The target was the UPF0102 protein DIW44_01500 from Chloroflexota.

Target sequence: MGKWGEDCAFTFLESKGFTMMARNVRTPAGEIDLIALDNGCAVFVEVKTRSHHQAGYPEEAVTEEKLEHMIDSAEHWLQDHTEYENNWRLDVVAVTGEINTQNPQIEWFENAA

Starting minibinder sequence: MPPFPRVRGDELARFARNFLHRARRLLRRGIGSPEEIESLIEEAVDAMQEAVRRGLPPGSRAYARFMRLLDEVEALLRRR

All structures and binding outcomes described here were computed predictions, not measurements.

## Variant 1: Arg25Phe

Arg25Phe likely favored complex formation, and by a large margin. In the binder's first helix, Arg25 had formed a salt bridge with the target's Glu85. Phenylalanine instead lay against Glu75, His76 and Gln79 on a target helix, where its ring could presumably cover the nonpolar parts of these polar side chains. Binder Arg14 and Asn18 gained hydrogen bonds to the target backbone, and Phe15 reached target Asn86, although binder Arg24 and Arg68 lost salt bridges. This variant became the baseline.

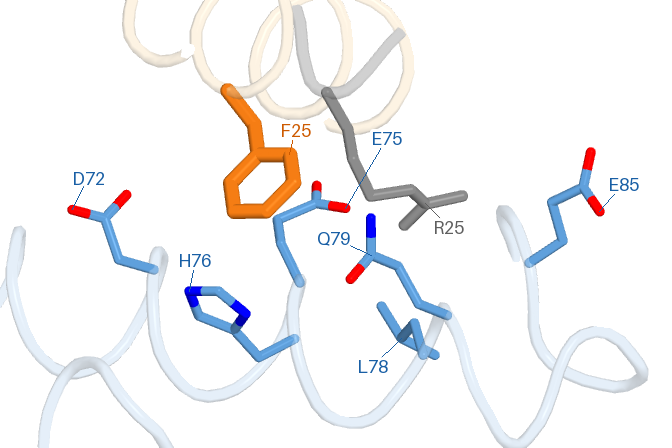
Arg25Phe near target Glu75, His76, Gln79 and Glu85, with the old side chain gray, the new one orange and target residues blue. Throughout, dashed lines are the polar contacts of just the one model drawn; the text goes by what most predictions agree on, which may be fewer bonds.

## Variant 2: Gly9Asn and Phe19Leu

The Gly9Asn and Phe19Leu substitutions together reduced predicted affinity and were dropped. Position 9, in the first helix, made no lasting contact as either residue. Phe19 had rested on the target's loop residue Asn86, which leucine only grazed, and binder Phe15 lost touch with target Asn87. Poorer coverage of this loop was a plausible cause, though neither mutation was tested alone.

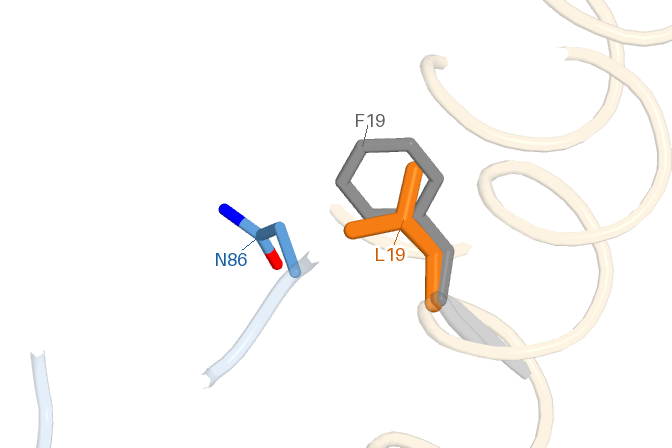
Phe19Leu beside target Asn86.

## Variant 3: Phe25Leu

The Phe25Leu variant was expected to bind far more weakly than the baseline. Where the ring had spanned target Glu75, His76 and Gln79, leucine merely brushed Glu75. Binder Arg14 and Arg22 also lost hydrogen bonds, and Phe15 left target Asn86. Hydrophobicity alone was apparently insufficient without a broad, flat side chain, and Phe25 stayed.

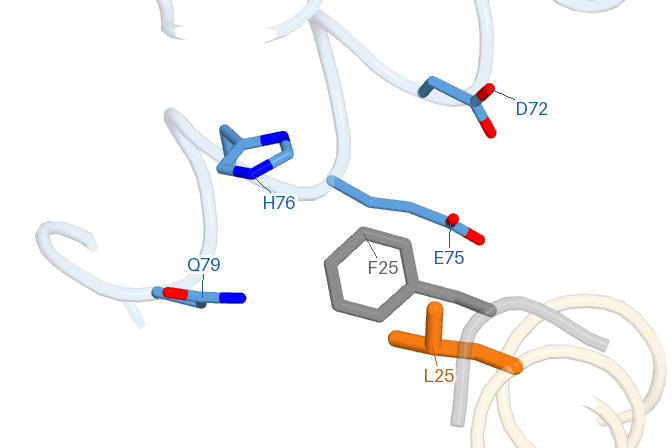
Phe25Leu with target Asp72, Glu75, His76 and Gln79.

## Variant 4: Phe25Gln

The Phe25Gln variant was a much weaker predicted binder than the baseline and was discarded. It could not be placed reliably on the target, so its contacts were unknown. A flexible amide might have seemed a natural partner for the target's polar Glu75, His76 and Gln79, but it probably could not replace the ring's rigid packing surface.

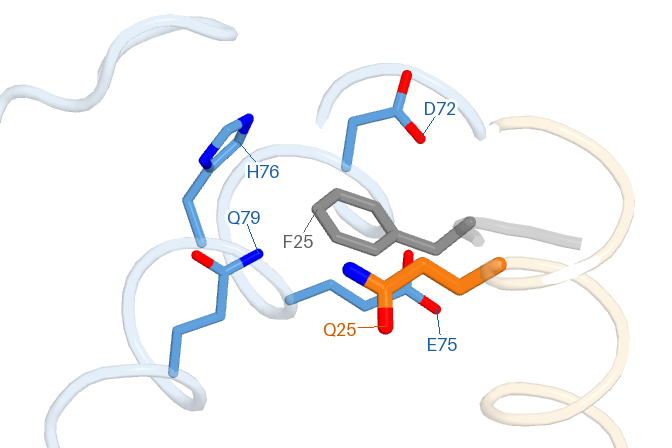
Phe25Gln shown against target Asp72, Glu75, His76 and Gln79.

## Variant 5: His21Gly

When His21Gly was modeled, the complex was greatly destabilized, and no dependable binding mode emerged. His21, in the binder's first helix, had packed against target Ile71 and Trp88, a hydrophobic patch shared between a helix and a strand. Glycine would have left that patch uncovered and may also have loosened the binder's helix. Histidine was retained.

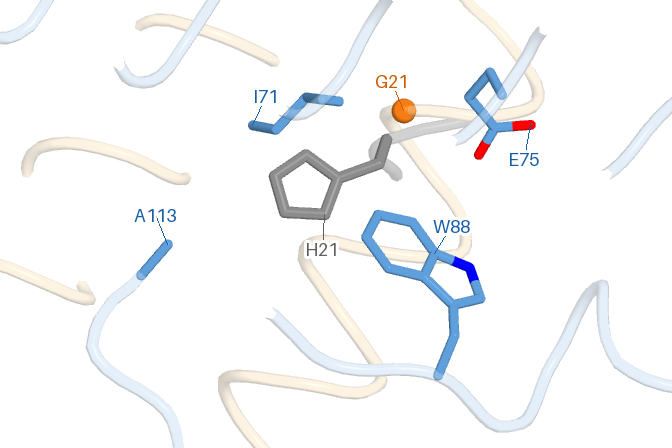
His21Gly near target Ile71, Glu75, Trp88 and Ala113.

## Variant 6: Arg22Gly

For Arg22Gly, the prediction read as a probable loss in affinity, and the baseline stood. Arg22, also in the first helix, had lain against target Glu75 and paired with target Glu85. Glycine kept only the backbone hydrogen bond to Glu75. Binder Phe15 and Asn18 also lost interactions with target Asn86. A new hydrogen bond from binder Arg14 to target Asn87, and relief of a nearby like-charge pairing, apparently did not compensate.

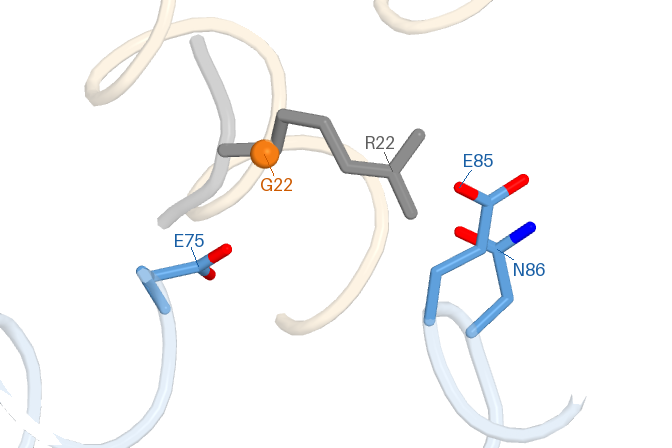
Arg22Gly with target Glu75, Glu85 and Asn86.

## Variant 7: Arg29Phe

Arg29Phe likely left complex formation unaffected and was not carried forward. Near the end of the binder's first helix, Arg29 had made only glancing contact with target His76. Phenylalanine settled against target Asp72, but a nonpolar ring could offer that carboxylate no conventional hydrogen bond, which may explain why the extra packing earned nothing.

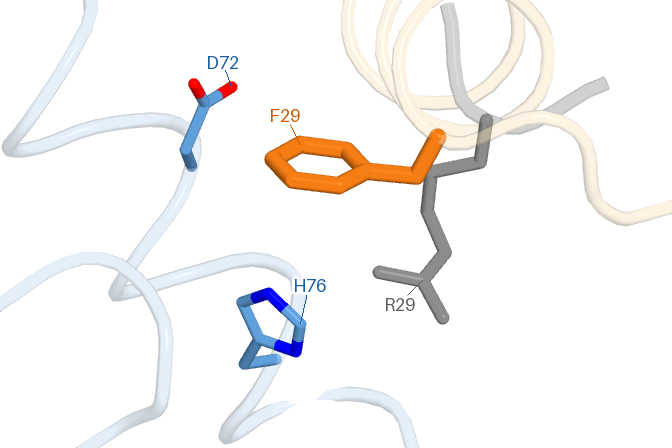
Arg29Phe beside target Asp72 and His76.

## Variant 8: Arg14Phe and Arg24Asp

The Arg14Phe and Arg24Asp substitutions sharply reduced predicted affinity, leaving the binder's placement uncertain, and were rejected. Both lay in the first helix. Arg14 had hydrogen-bonded to the backbone of target Trp88 and packed against Arg89, whereas Arg24 had only skimmed target Glu68 and Ile71. Phenylalanine lacked a side-chain donor, and aspartate would have brought negative charge toward Glu68. Either could have been responsible.

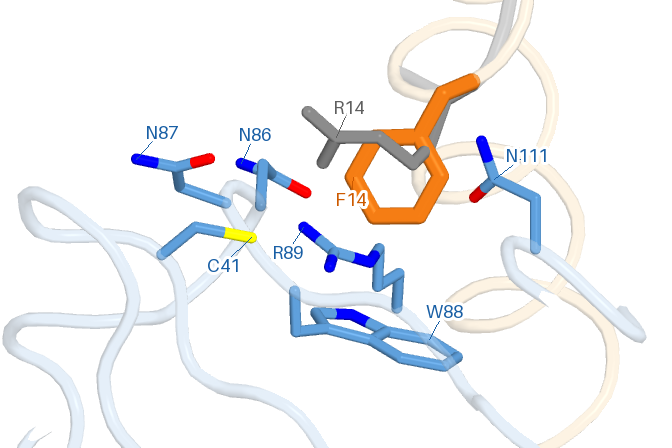
Arg14Phe, laid onto the earlier design's pose, near target Asn87, Trp88, Arg89 and Asn111.

## Variant 9: Arg65Pro

The Arg65Pro variant was expected to bind more weakly than the baseline and was set aside. From the binder's third helix, Arg65 had hydrogen-bonded to the backbone of Asn111, Ala112 and Ala113, the target's C-terminal tail. Proline made no persistent contact and may have distorted the helix. Binder Arg17 picked up interactions with Asn111 and Ala113, seemingly without making up the loss.

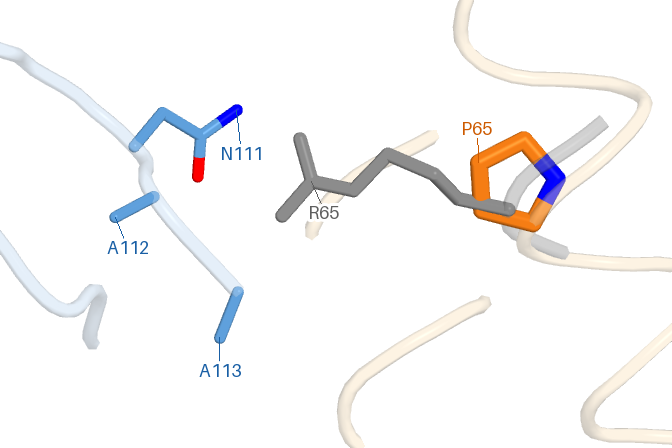
Arg65Pro next to target Asn111, Ala112 and Ala113.

## Variant 10: Gly59Ser

The Gly59Ser variant was essentially no different from the baseline in predicted binding. Position 59 lay in a binder loop, and neither residue engaged the target consistently, so the added hydroxyl presumably had no partner there. Glycine was kept.

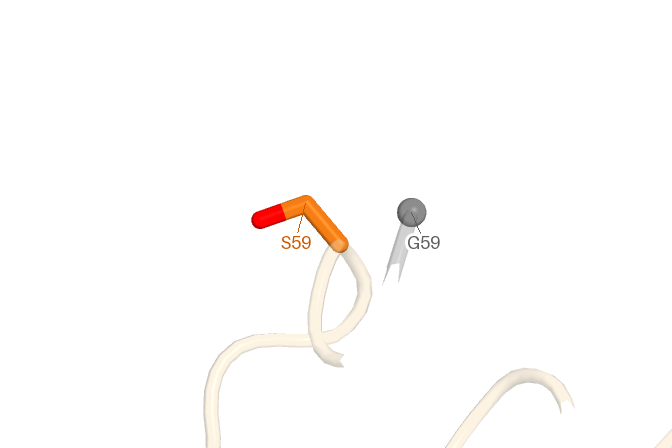
Gly59Ser, with no target residue close enough to be drawn.

## Variant 11: His21Glu

When His21Glu was modeled, the complex was severely destabilized, with no trustworthy arrangement of the two chains. The mutation replaced the ring that had covered target Ile71 and Trp88 with a carboxylate. That group would be costly to bury on a hydrophobic patch and might be repelled by the target's nearby Glu75. The baseline was unchanged.

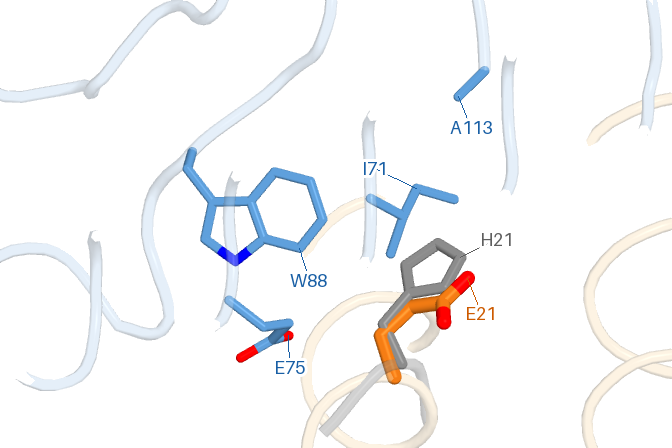
His21Glu with target Ile71, Glu75, Trp88 and Ala113.

## Variant 12: Arg22Val and Arg65Tyr

Arg22Val with Arg65Tyr read as a probable large loss in affinity, and the pair was abandoned. The model gave no reliable new contacts. Valine could not have reproduced Arg22's salt bridge to target Glu85, and tyrosine was unlikely to match Arg65's hydrogen bonding along the target's tail. Both positions had already proved sensitive, but their shares in this result could not be separated.

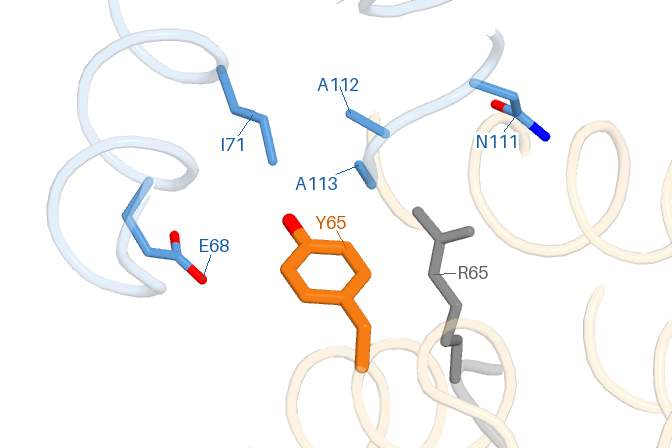
Arg65Tyr near target Glu68, Ile71 and the Asn111 to Ala113 tail.

## Variant 13: Arg29His

Arg29His likely favored complex formation. In place of arginine's marginal contact with target His76, histidine formed a hydrogen bond to target Asp72. Since phenylalanine had reached the same aspartate without benefit, the gain plausibly came from a compact ring that could also donate a hydrogen bond. The new baseline carried Phe25 and His29.

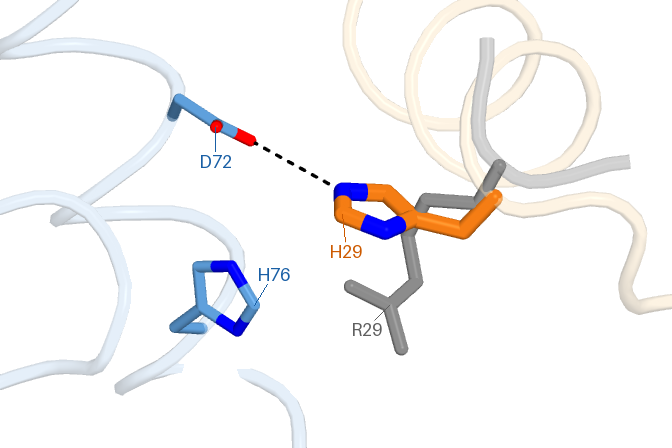
Arg29His beside target Asp72 and His76.

## Variant 14: Arg14Glu and Arg24Gln

The Arg14Glu and Arg24Gln substitutions greatly reduced predicted affinity and were not kept. No credible docked structure resulted. Glutamate could not have donated Arg14's hydrogen bond to the backbone of target Trp88, and glutamine gave up the salt bridge that Arg24 made with target Glu68 in this baseline. As in variant 8, the two arginines were removed together, so neither could be singled out.

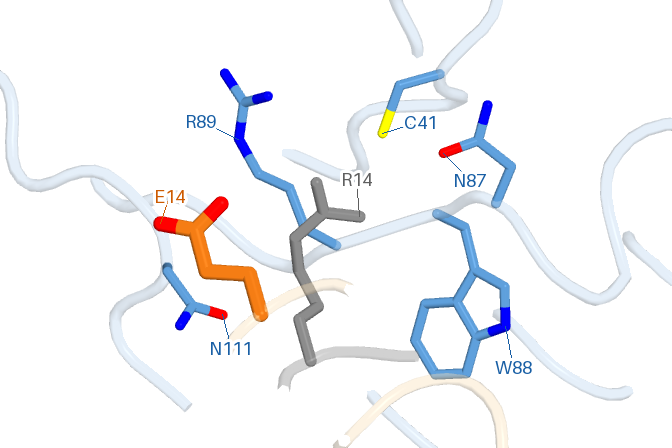
Arg14Glu near target Asn87, Trp88, Arg89 and Asn111.

## Variant 15: Phe25Gly and Glu72Ala

The Phe25Gly and Glu72Ala variant was expected to bind far more weakly than the baseline, and its position on the target was unresolved. Glu72, in the binder's third helix, had sat near the like-charged target Glu68, so alanine might have eased a repulsion. Glycine, however, removed the ring spanning target Asp72, Glu75, His76 and Gln79. Earlier results at position 25 made this the likelier cause, though it was not isolated. Both mutations were dropped.

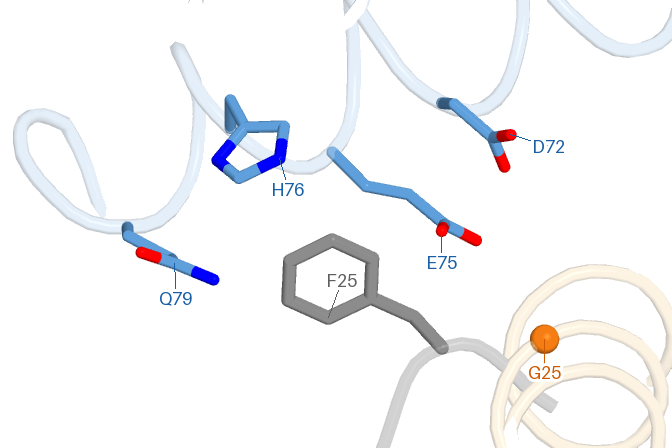
Phe25Gly with target Asp72, Glu75, His76 and Gln79.

## Variant 16: His21Arg

The His21Arg variant was on par with the baseline in predicted binding and was not adopted. Arginine preserved the packing against target Ile71 and Trp88 and added a hydrogen bond to the backbone of target Ala113, while binder Glu72 no longer lay close to target Glu68. The contacts did not explain why these changes brought no gain. Together with the glycine and glutamate results, this suggested that position 21 needed bulk without negative charge.

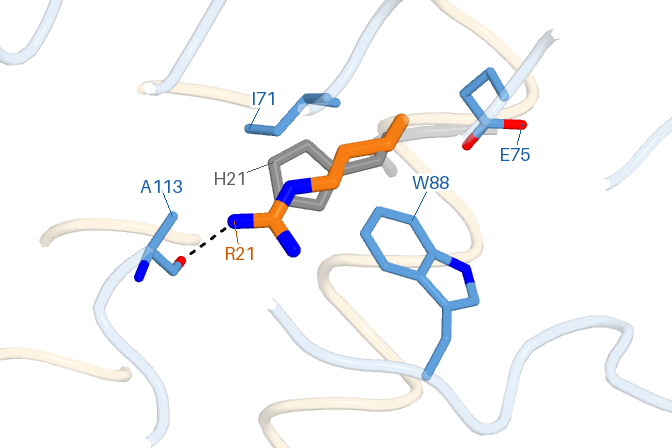
His21Arg near target Ile71, Glu75, Trp88 and Ala113.

## Variant 17: Arg22Asp

When Arg22Asp was modeled, the complex was strongly destabilized and had no well-defined geometry. In this baseline, Arg22 had formed salt bridges with both Glu75 and Glu85 of the target. Aspartate would have turned that attraction into repulsion, consistent with a heavier penalty than glycine had incurred in the earlier baseline. Arg22 remained.

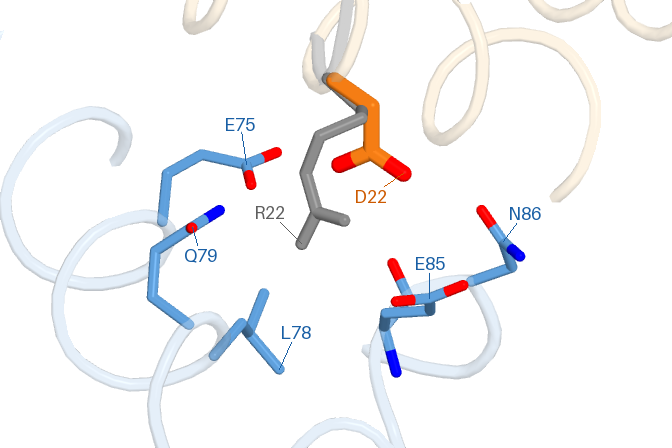
Arg22Asp, laid onto the earlier design's pose, near target Glu75, Gln79, Glu85 and Asn86.

## Variant 18: Phe15Leu

For Phe15Leu, the prediction suggested no real difference in affinity, and phenylalanine stayed. From the first helix, Phe15 had covered target Asn86 and Asn87. Leucine kept only the Asn86 contact, and binder Asn18 stopped packing against that residue. These contacts apparently contributed little, in contrast to those lost through the same substitution at position 25.

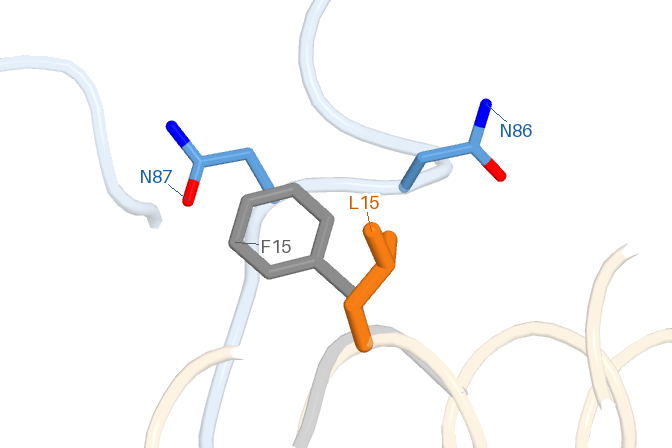
Phe15Leu beside target Asn86 and Asn87.

## Variant 19: Ile31Glu and Arg61Glu

Ile31Glu with Arg61Glu likely favored complex formation, and both were kept. Ile31, in the loop after the binder's first helix, had made no lasting contact, whereas glutamate accepted a hydrogen bond from target Gln79. Position 61, in the third helix, had no stable target contact before or after. The new bond offered the most direct explanation, but a contribution from the charge reversal at 61 could not be excluded.

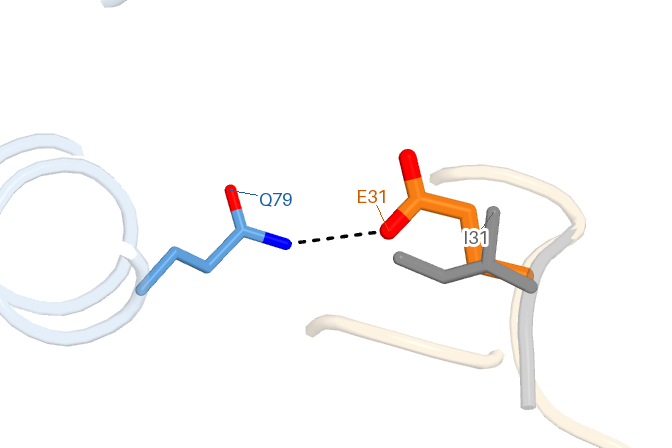
Ile31Glu next to target Gln79.

## The final design and the target's preferences

The best design overall combined Arg25Phe, Arg29His, Ile31Glu and Arg61Glu. It had a confidently modeled interface and was predicted to bind far better than the starting design, although the His29 hydrogen bond to target Asp72 was not among its steady contacts.

Final sequence: MPPFPRVRGDELARFARNFLHRARFLLRHGEGSPEEIESLIEEAVDAMQEAVRRGLPPGSEAYARFMRLLDEVEALLRRR

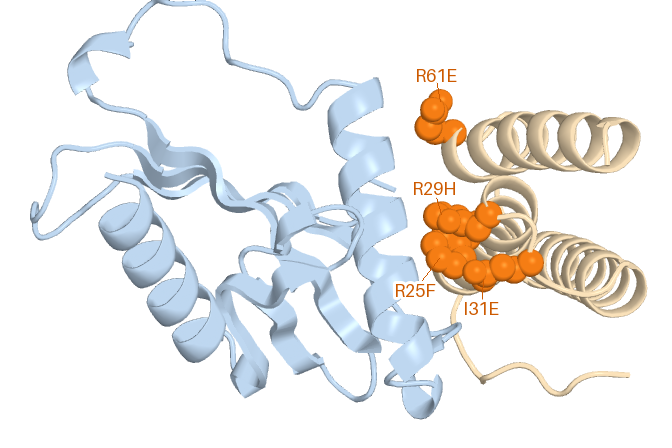
The final complex, with the target pale blue, the binder pale orange and side chains that differ from the start as orange spheres.

The predictions favored an interface carried mainly by the binder's first helix. They called for a broad aromatic ring at position 25, laid across target Asp72, Glu75, His76 and Gln79; histidine or arginine at 21, covering target Ile71 and Trp88; and a long, positive side chain at 22, facing target Glu75 and Glu85. From the third helix, Arg65 supplied favored hydrogen bonds to the backbone of the target's tail. Keeping Arg14, Phe19 and Arg24 was also supported, though only by paired mutations.

At the rim, the models favored polar partners: histidine at 29 near target Asp72 and, with less certain attribution, glutamate at 31 for target Gln79. Leucine at 15 and serine at 59 were tolerated. The predictions argued against smaller, nonaromatic residues at 25, glycine or acidic residues at 21 and 22, and proline at 65.